The starting design is a 68-residue minibinder against a glycosyl transferase family 1 domain-containing protein from Desulfotomaculum copahuensis.

Target: MVTENDKMLLKKINADINCYVIPNGVNISYFMPIEADEKIFPSIAYVSDMSGRHAIENIRNFYAHIFPLIKSAIPDIKLYLIGRNPAMEILKLSSDNSVVVTGYVDDIRLYLSRMTVFIAPMIIGTGIKNKVLEAMAMAKPIVTTSIGVQGIDVITGRDLIVANTINEFADSVIMLLNDEEQRKSLGLNARKLIEEKYSWNAITNELYSLFNDIINKLPK

Starting design: SFKILISLLSDKAEVITVKDDEDISAEFYVRVYDKVFYTKFKKNDDGIIVEVEIVPEEEFEEVKKEKQ

This is the structural model for those sequences.
């Protein structure tokens, strides 16, 4: 899905460019599927810089309203909140034995490779979420909101799951935790989409095509 | 990063980097066939591209006047 802000930014160019979107690329040689020796099952992971008001609000909403439903169905669930600069409000969540607040980690890929389901429960925020793209590149099964996939051209149920209500989000996470074949299928499709459209090579090809389009419109 | 983008683009076209401020901004000239483009990308603090300039060589003098 392409945001209106992304289109407006592209229209400010001096060149005659028709609404092309140039998203951030993903380094698919660095972010790739990793077969972890020891998986953490059942687990859900959220990755963010945890100092920002949007991250705090999204995490608090998830923990208060969605996580209890998941924990009721899967009592041994672990929630991993992964990222630098956790605010005190986030640090306090670690008093819950089911919640791990990691702080800064050197290699996020090693953490994500061990996690069962990746979540992006965004209720506020704008722009493309690089952490969703990176998780897709690692072939992780993902549950997110429409806000969490802004600017990413996904098909829900194929590439990841988009869930916009408390009950939909919880039910989707529970389903994925109980269905290994669906987790693998979503992950493989997510990786394929990244390779086709969101790798830096794919982005470069799109940019090169844009230069050619401009040339074809120029007077001879 | 924009460094990766510029490197990959250099495999397809002649590219001259003017400025590469890591992942914040990049300015470069690129030749595609017989046409040269000035290109500038800039991200905000959230990593969102907020400025994309692509100026064909036919417009260099007009853009040069506007930036003075």
């Amino acid at each position: 899905m392409v945001t209106e802000n992304d289109k407006m930014l592209l229209k400010k160019i001096n060149a005659d460019i028709n609404c092309y979107v140039i998203p951030n690329g993903v380094n698919i040689s660095y972010f790739m599927p990793i077969e972890a020796d020891e998986k953490i099952f059942p687990s859900i992971a959220y990755v963010s810089d945890m100092s920002g008001r949007h991250a705090i609000e999204n995490i608090r909403n998830f923990y208060a309203h969605i996580f209890p439903l998941i924990k009721s169905a899967i009592p041994d669930i672990k929630l991993y909140l992964i990222g630098r600069n956790p605010a005190m409000e986030i640090l306090k969540l670690s008093s819950d034995n089911s919640v791990v607040v990691t702080g800064y980690v050197d290699d996020i890929r090693l953490y994500l490779s061990r996690m069962t389901v990746f979540i992006a429960p965004m209720i506020i925020g704008t722009g493309i979420k690089n952490k969703v793209l990176e998780a897709m590149a690692m072939a992780k099964p993902i549950v997110t909101t429409s806000i969490g996939v802004q600017g990413i051209d996904v098909i829900t149920g194929r590439d990841l799951i988009v869930a916009n209500t408390i009950n939909e989000f919880a039910d989707s996470v529970i389903m994925l935790l109980n269905d290994e074949e669906q987790r693998k299928s979503l992950g493989l499709n997510a990786r394929k989409l990244i390779e086709e459209k969101y790798s830096w090579n794919a982005i470069t090809n799109e940019l090169y095509s844009l230069f050619n389009d401009i040339i074809n419109k120029l007077p001879k | 990063s924009f460094k990766i983008l510029i490197s990959l683009l250099s495999d397809k076209a002649e590219v001259i980097t003017v400025k590469d401020d890591e992942d914040i901004s990049a300015e470069f000239y690129v030749r595609v066939y017989d046409k040269v483009f000035y290109t500038k990308f800039k991200k905000n603090d959230d990593g969102i591209i907020v400025e994309v300039e692509i100026v064909p060589e036919e417009e260099f003098e007009e853009v040069k006047k506007e930036k003075q």

The binder's first helix lays I4, L5, L8, L9 and K12 along the target helix bearing W200, T204, Y208 and F211. From the binder's sheet, V30, V32, K35 and F37 cover target F211 through L218, F41 meets target I22 and L207, and strand 4 reaches target L9, L10 and N24. Structures and outcomes alike are computational: prediction, not an assay, decides each verdict. Residues belong to the binder unless assigned to the target.

## Candidate 1

L5->E/E53->D weakens predicted binding relative to the starting design, the current lead. L5 rests on target W200 and T204, whereas E53 only grazes target N14. The variant cannot be placed reliably, but a charge in that helical contact is the likelier cost.

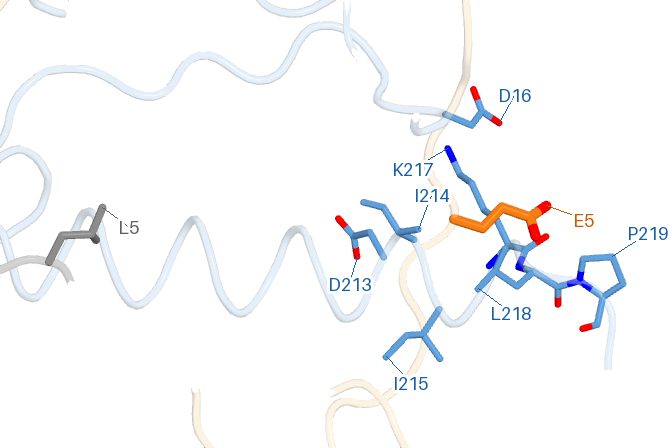
L5->E overlaid on the earlier pose, with target I214, I215 and L218 (old side chain gray, new orange, target residues blue). Throughout, dashed lines are the polar contacts of just the one model drawn; the description keeps to bonds found in a majority of the models.

## Candidate 2

When K12->M/V52->I/V63->A is introduced, predicted binding declines, and no dependable pose emerges. V52 touches target L10 in the lead, and V63 lies off the interface. Methionine cannot reproduce the hydrogen bond from K12 to target N205, which may explain the decline.

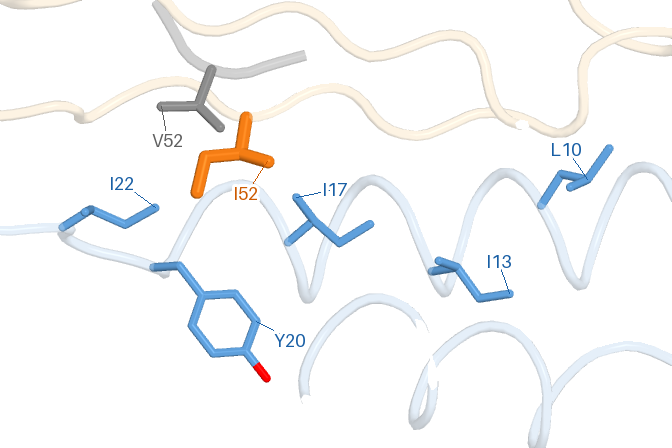
V52->I with target L10, Y20 and I22.

## Candidate 3

Following F41->E/I48->V, modelled binding is reduced and the pose is uncertain. Glutamate is probably a poor substitute for a ring lying against nonpolar target I22 and L207, while valine shortens the side chain that meets target G127.

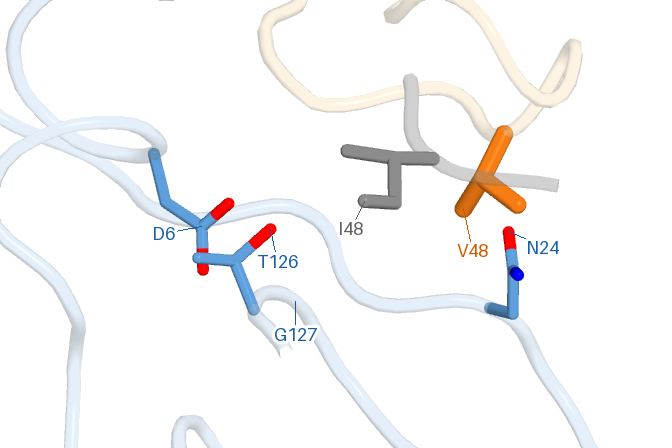
I48->V overlaid on the earlier pose, with target N24 and G127.

## Candidate 4

Carrying L8->E/V50->D/I54->K, the design is predicted to bind more weakly than the current lead. L8 contacts target W200, V50 target L9, and I54 target L210 and F211. Charging all three plausibly disrupts hydrophobic packing, although no reliable pose shows how.

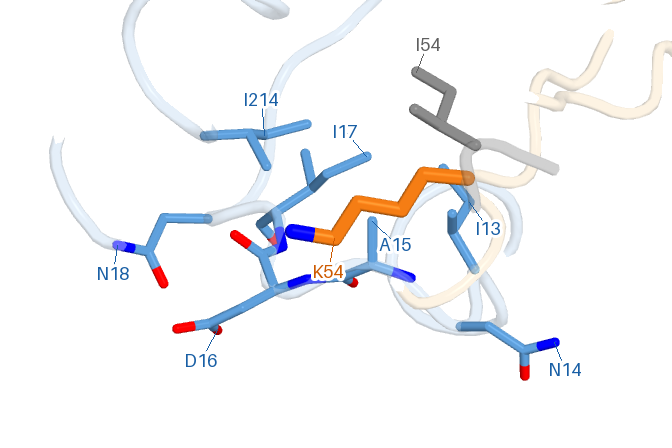
I54->K overlaid on the earlier pose, with target I17 and I214.

## Candidate 5

With S1->F/F41->Y/E59->R present, the binder's hold is expected to loosen. In the lead, S1 brushes target W200 and E59 has no steady partner. The variant's placement is unresolved; terminal bulk or a hydroxyl beside target I22 and L207 could be responsible.

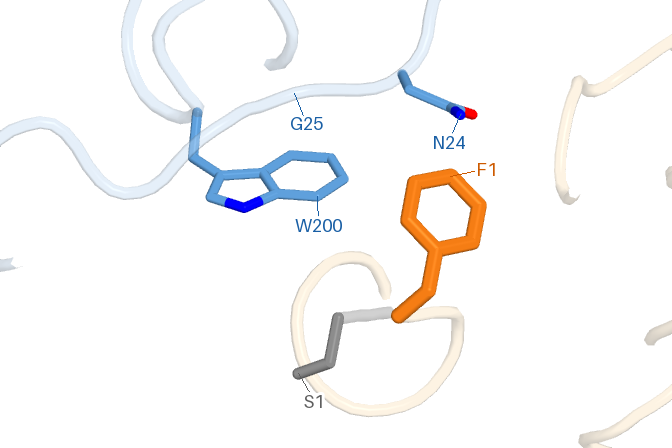
S1->F with target N24, G25 and W200.

## Candidate 6

The S1->G/I54->V mutant looks like a step backward in the prediction, with no settled pose. S1 makes little contact, so trimming I54 where it meets target L210 and F211 may be the cause.

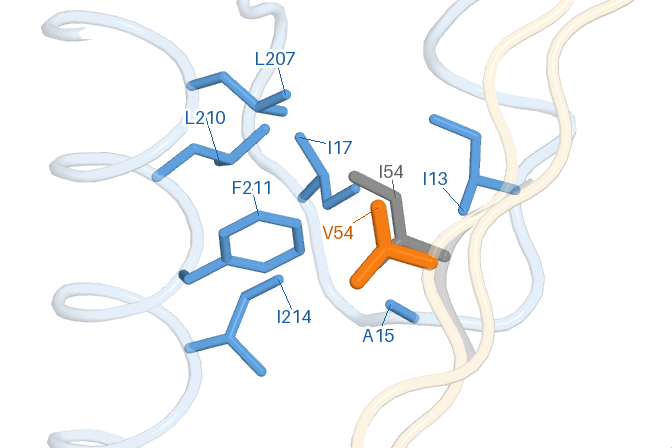
I54->V overlaid on the earlier pose, with target L210 and F211.

## Candidate 7

I48->H/I54->L weakens computed binding and leaves the pose undetermined. Histidine brings polarity to the contact with target G127, and leucine changes the branching against target L210 and F211. Either could spoil the fit.

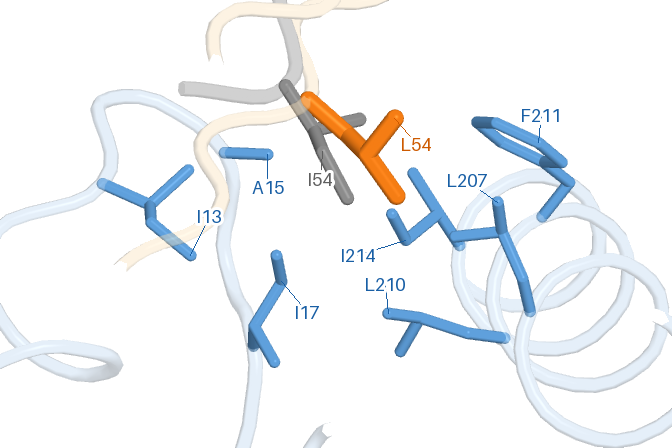
I54->L overlaid on the earlier pose, with target L210 and F211.

## Candidate 8

When S1->G/I4->E is introduced, predicted binding improves greatly, and this becomes the current lead. G1 still skims target W200, and E4 keeps isoleucine's partners, target N27 and W200. The binder shifts: I48 gains target N24 and N130, and E51 gains target C19, while L5 leaves target T204 and G47 loses its hydrogen bond to target N24. Glutamate may suit the partly polar site better, but neither mutation is tested alone.

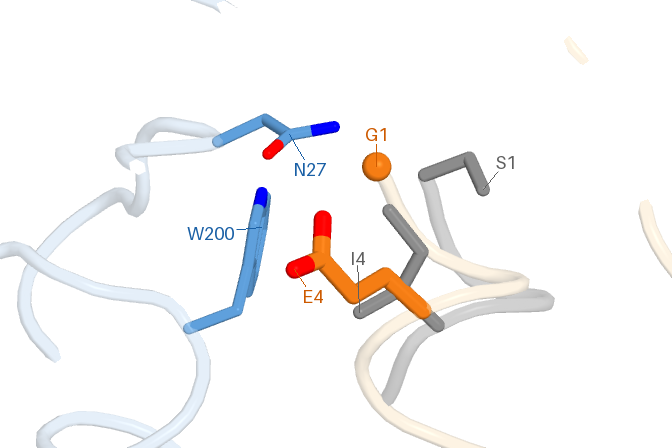
I4->E and S1->G with target N27 and W200.

## Candidate 9

Following F37->L/E51->I, predicted binding is reduced. L37 retains target F211 and I215 but loses target I214, and I51 exchanges target C19 for target I17, Y20 and I22. The pose moves, separating K35 from target L218 and I48 from target N24 and N130. The new hydrophobic contacts apparently do not repay these losses.

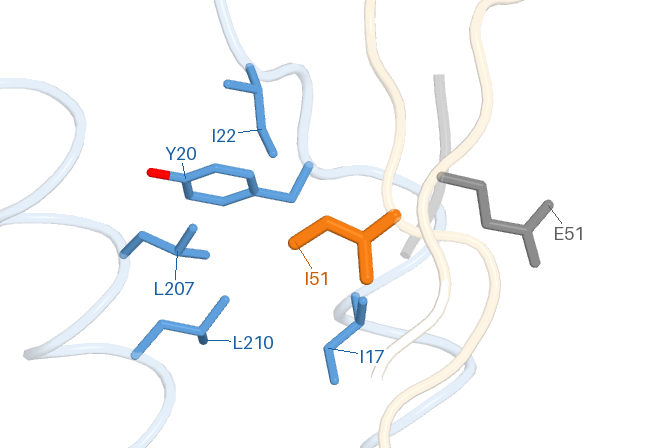
E51->I with target I17, Y20 and I22, the old binder overlaid on the new pose.

## Candidate 10

Carrying L8->I/I49->H, the design is predicted to bind more strongly and becomes the current lead. I8 keeps target W200, N201 and T204. H49 settles against target V21, whereas isoleucine only grazed target I22 and N24. In the shifted pose, main-chain hydrogen bonds join I48 to target I22 and D45 to target I128, while one between V52 and target Y20 disappears. Better seating along the target's strand may underlie the gain.

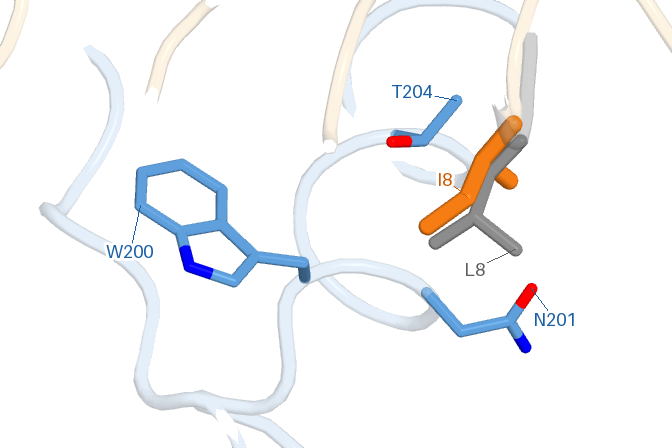
L8->I with target W200, N201 and T204.

## Candidate 11

With V52->I/I54->V present, the binder's hold is expected to stay about the same, and the lead is unchanged. I52 preserves the main-chain bond to target N18 and contact with target Y20, F211 and I214; V54 still reaches target L218. In this pose, both sites seem to tolerate small aliphatic changes.

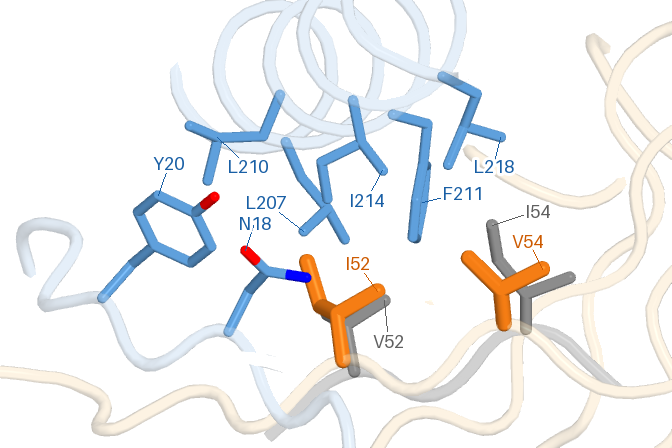
V52->I and I54->V with target Y20, F211, I214 and L218.

## Candidate 12

The H49->W/E51->M mutant looks like a large step backward in the prediction. H49 and E51 lie against target V21 and C19 in the lead, and the variant has no trustworthy pose. A bulky indole, loss of the glutamate, or both may upset the strand pairing.

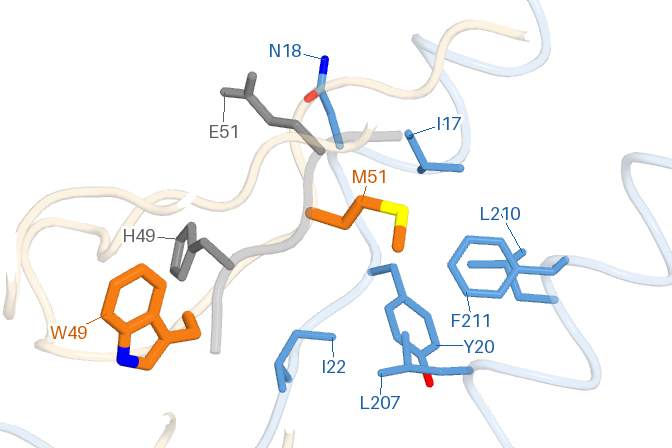
E51->M and H49->W with target N18, Y20 and I22.

## Candidate 13

F41->L/G47->A/E53->Q improves predicted binding, and all three carry forward in the current lead. L41 gives up the ring's contact with target L207, while L5 gains target L207 and T204 and F2 gains target W200. Q53 meets target I17, where glutamate had no steady partner, and A47 remains peripheral. Closer helix packing may outweigh the lost links from D45 to target I128 and E51 to target C19, but no single mutation can be credited.

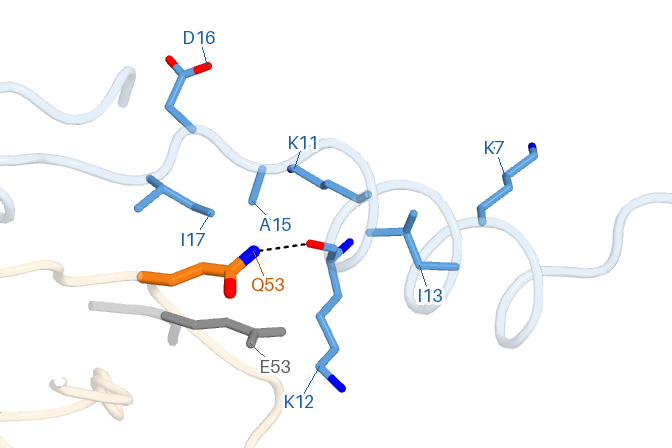
E53->Q with target A15, D16 and I17.

## Candidate 14

When G1->A/L9->Y/E58->M is introduced, predicted binding declines sharply. Positions 1 and 58 still make little or no contact. L9 fits against target T204 and F211; tyrosine adds target L207 and Y208 and hydrogen bonds to the target helix's backbone. However, L5 loses target T204, K12 target Y208, and T39 target F211, suggesting that the larger ring displaces its neighbours.

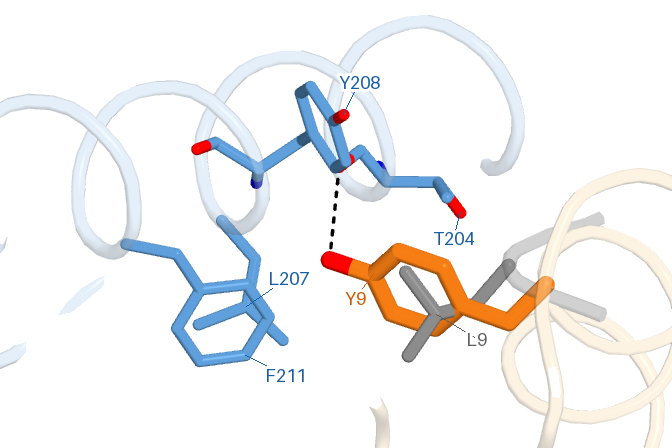
L9->Y with target T204, L207, Y208 and F211.

## Candidate 15

Following L5->K/D46->Q/I54->V, modelled binding is reduced. K5 keeps target W200 but loses target T204 and L207, and E4 and I8 part from target W200. Q46 trades a salt bridge with target K129 for a hydrogen bond to target T126 and contact with target G127. V54 retains target L218, so the other two mutations are the likelier causes.

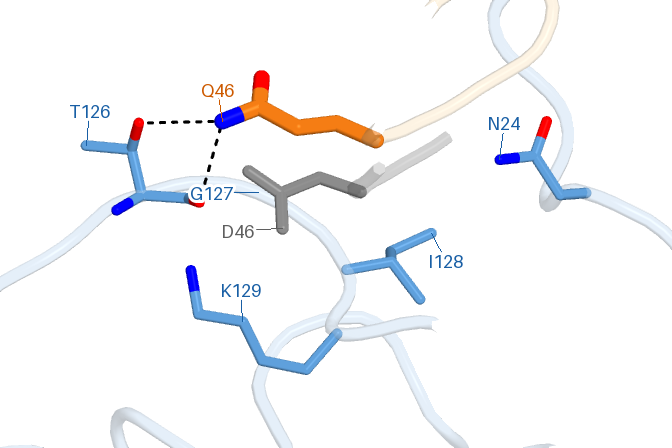
D46->Q with target T126, G127 and K129.

## Candidate 16

Carrying F2->Y/E4->R/F37->Y, the design is predicted to bind more weakly than the current lead. Y2 largely withdraws from target W200, which R4 still contacts. Y37 hydrogen-bonds to the backbone of target F211 but loses target I214, and V32, K35 and T39 also shed contacts with that helix. A hydroxyl may fit poorly in this nonpolar patch.

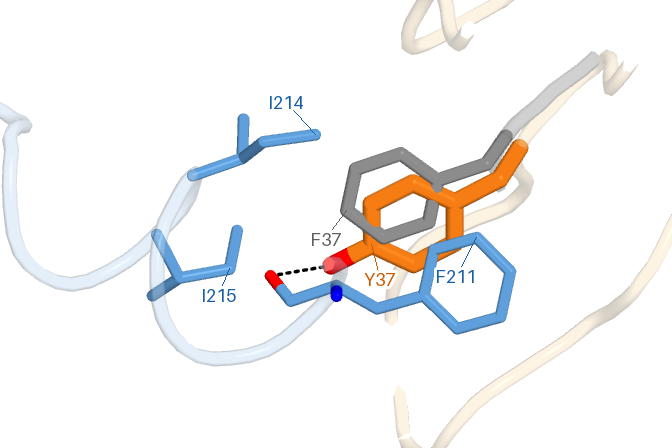
F37->Y with target F211, I214 and I215.

## Candidate 17

With V52->I/K67->Y present, the binder's hold is expected to remain much the same, so the lead stands. I52 adds target Y20 and L210 to valine's contacts, F2 loses target W200, and position 67 stays off the interface. These changes may offset one another.

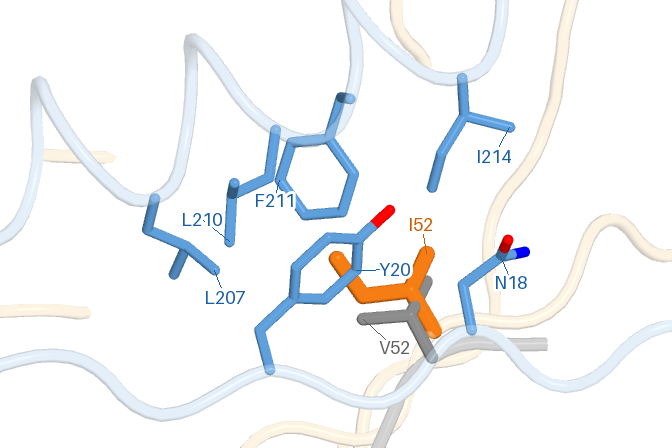
V52->I with target Y20, L210, F211 and I214.

## What the predictions favor

Candidate 13 is the best design overall. It carries S1->G/I4->E/L8->I/F41->L/G47->A/I49->H/E53->Q, has a confidently modelled interface, and is predicted to bind far better than the start.

Final design: GFKELISILSDKAEVITVKDDEDISAEFYVRVYDKVFYTKLKKNDDAIHVEVQIVPEEEFEEVKKEKQ

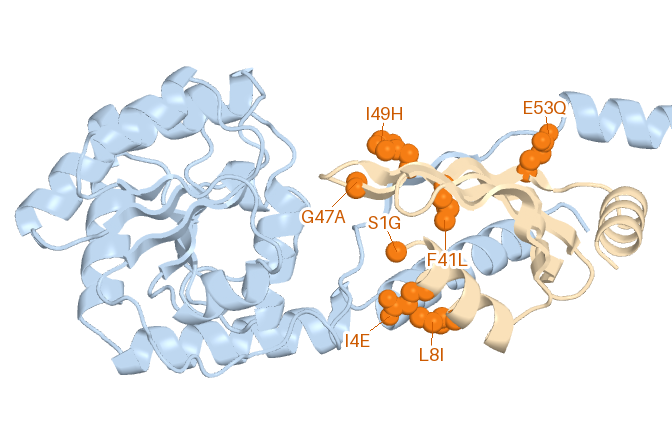
The final complex, with the target pale blue, the binder pale orange and side chains that differ from the start as orange spheres.

The predictions favor hydrophobic cover of the target helix from W200 to I215: leucine at binder positions 5 and 9, an aliphatic residue at 8, and phenylalanine at 37, supported by V30 and V32. They also favor main-chain pairing of I48, V50 and V52 with target I22, Y20 and N18. Once that strand is seated, valine or isoleucine serves at 52 and 54. Polar residues suit the margins, including E4, H49, Q53, K12 beside target N205, and D46 opposite target K129.

Because every candidate combines mutations, the liabilities are inferred. The predictions disfavor charge at 5, 8, 41, 50 or 54, tyrosine at 9, leucine or tyrosine at 37, hydrophobic replacements for E51, tryptophan at 49, and loss of the polar interactions of K12 or D46.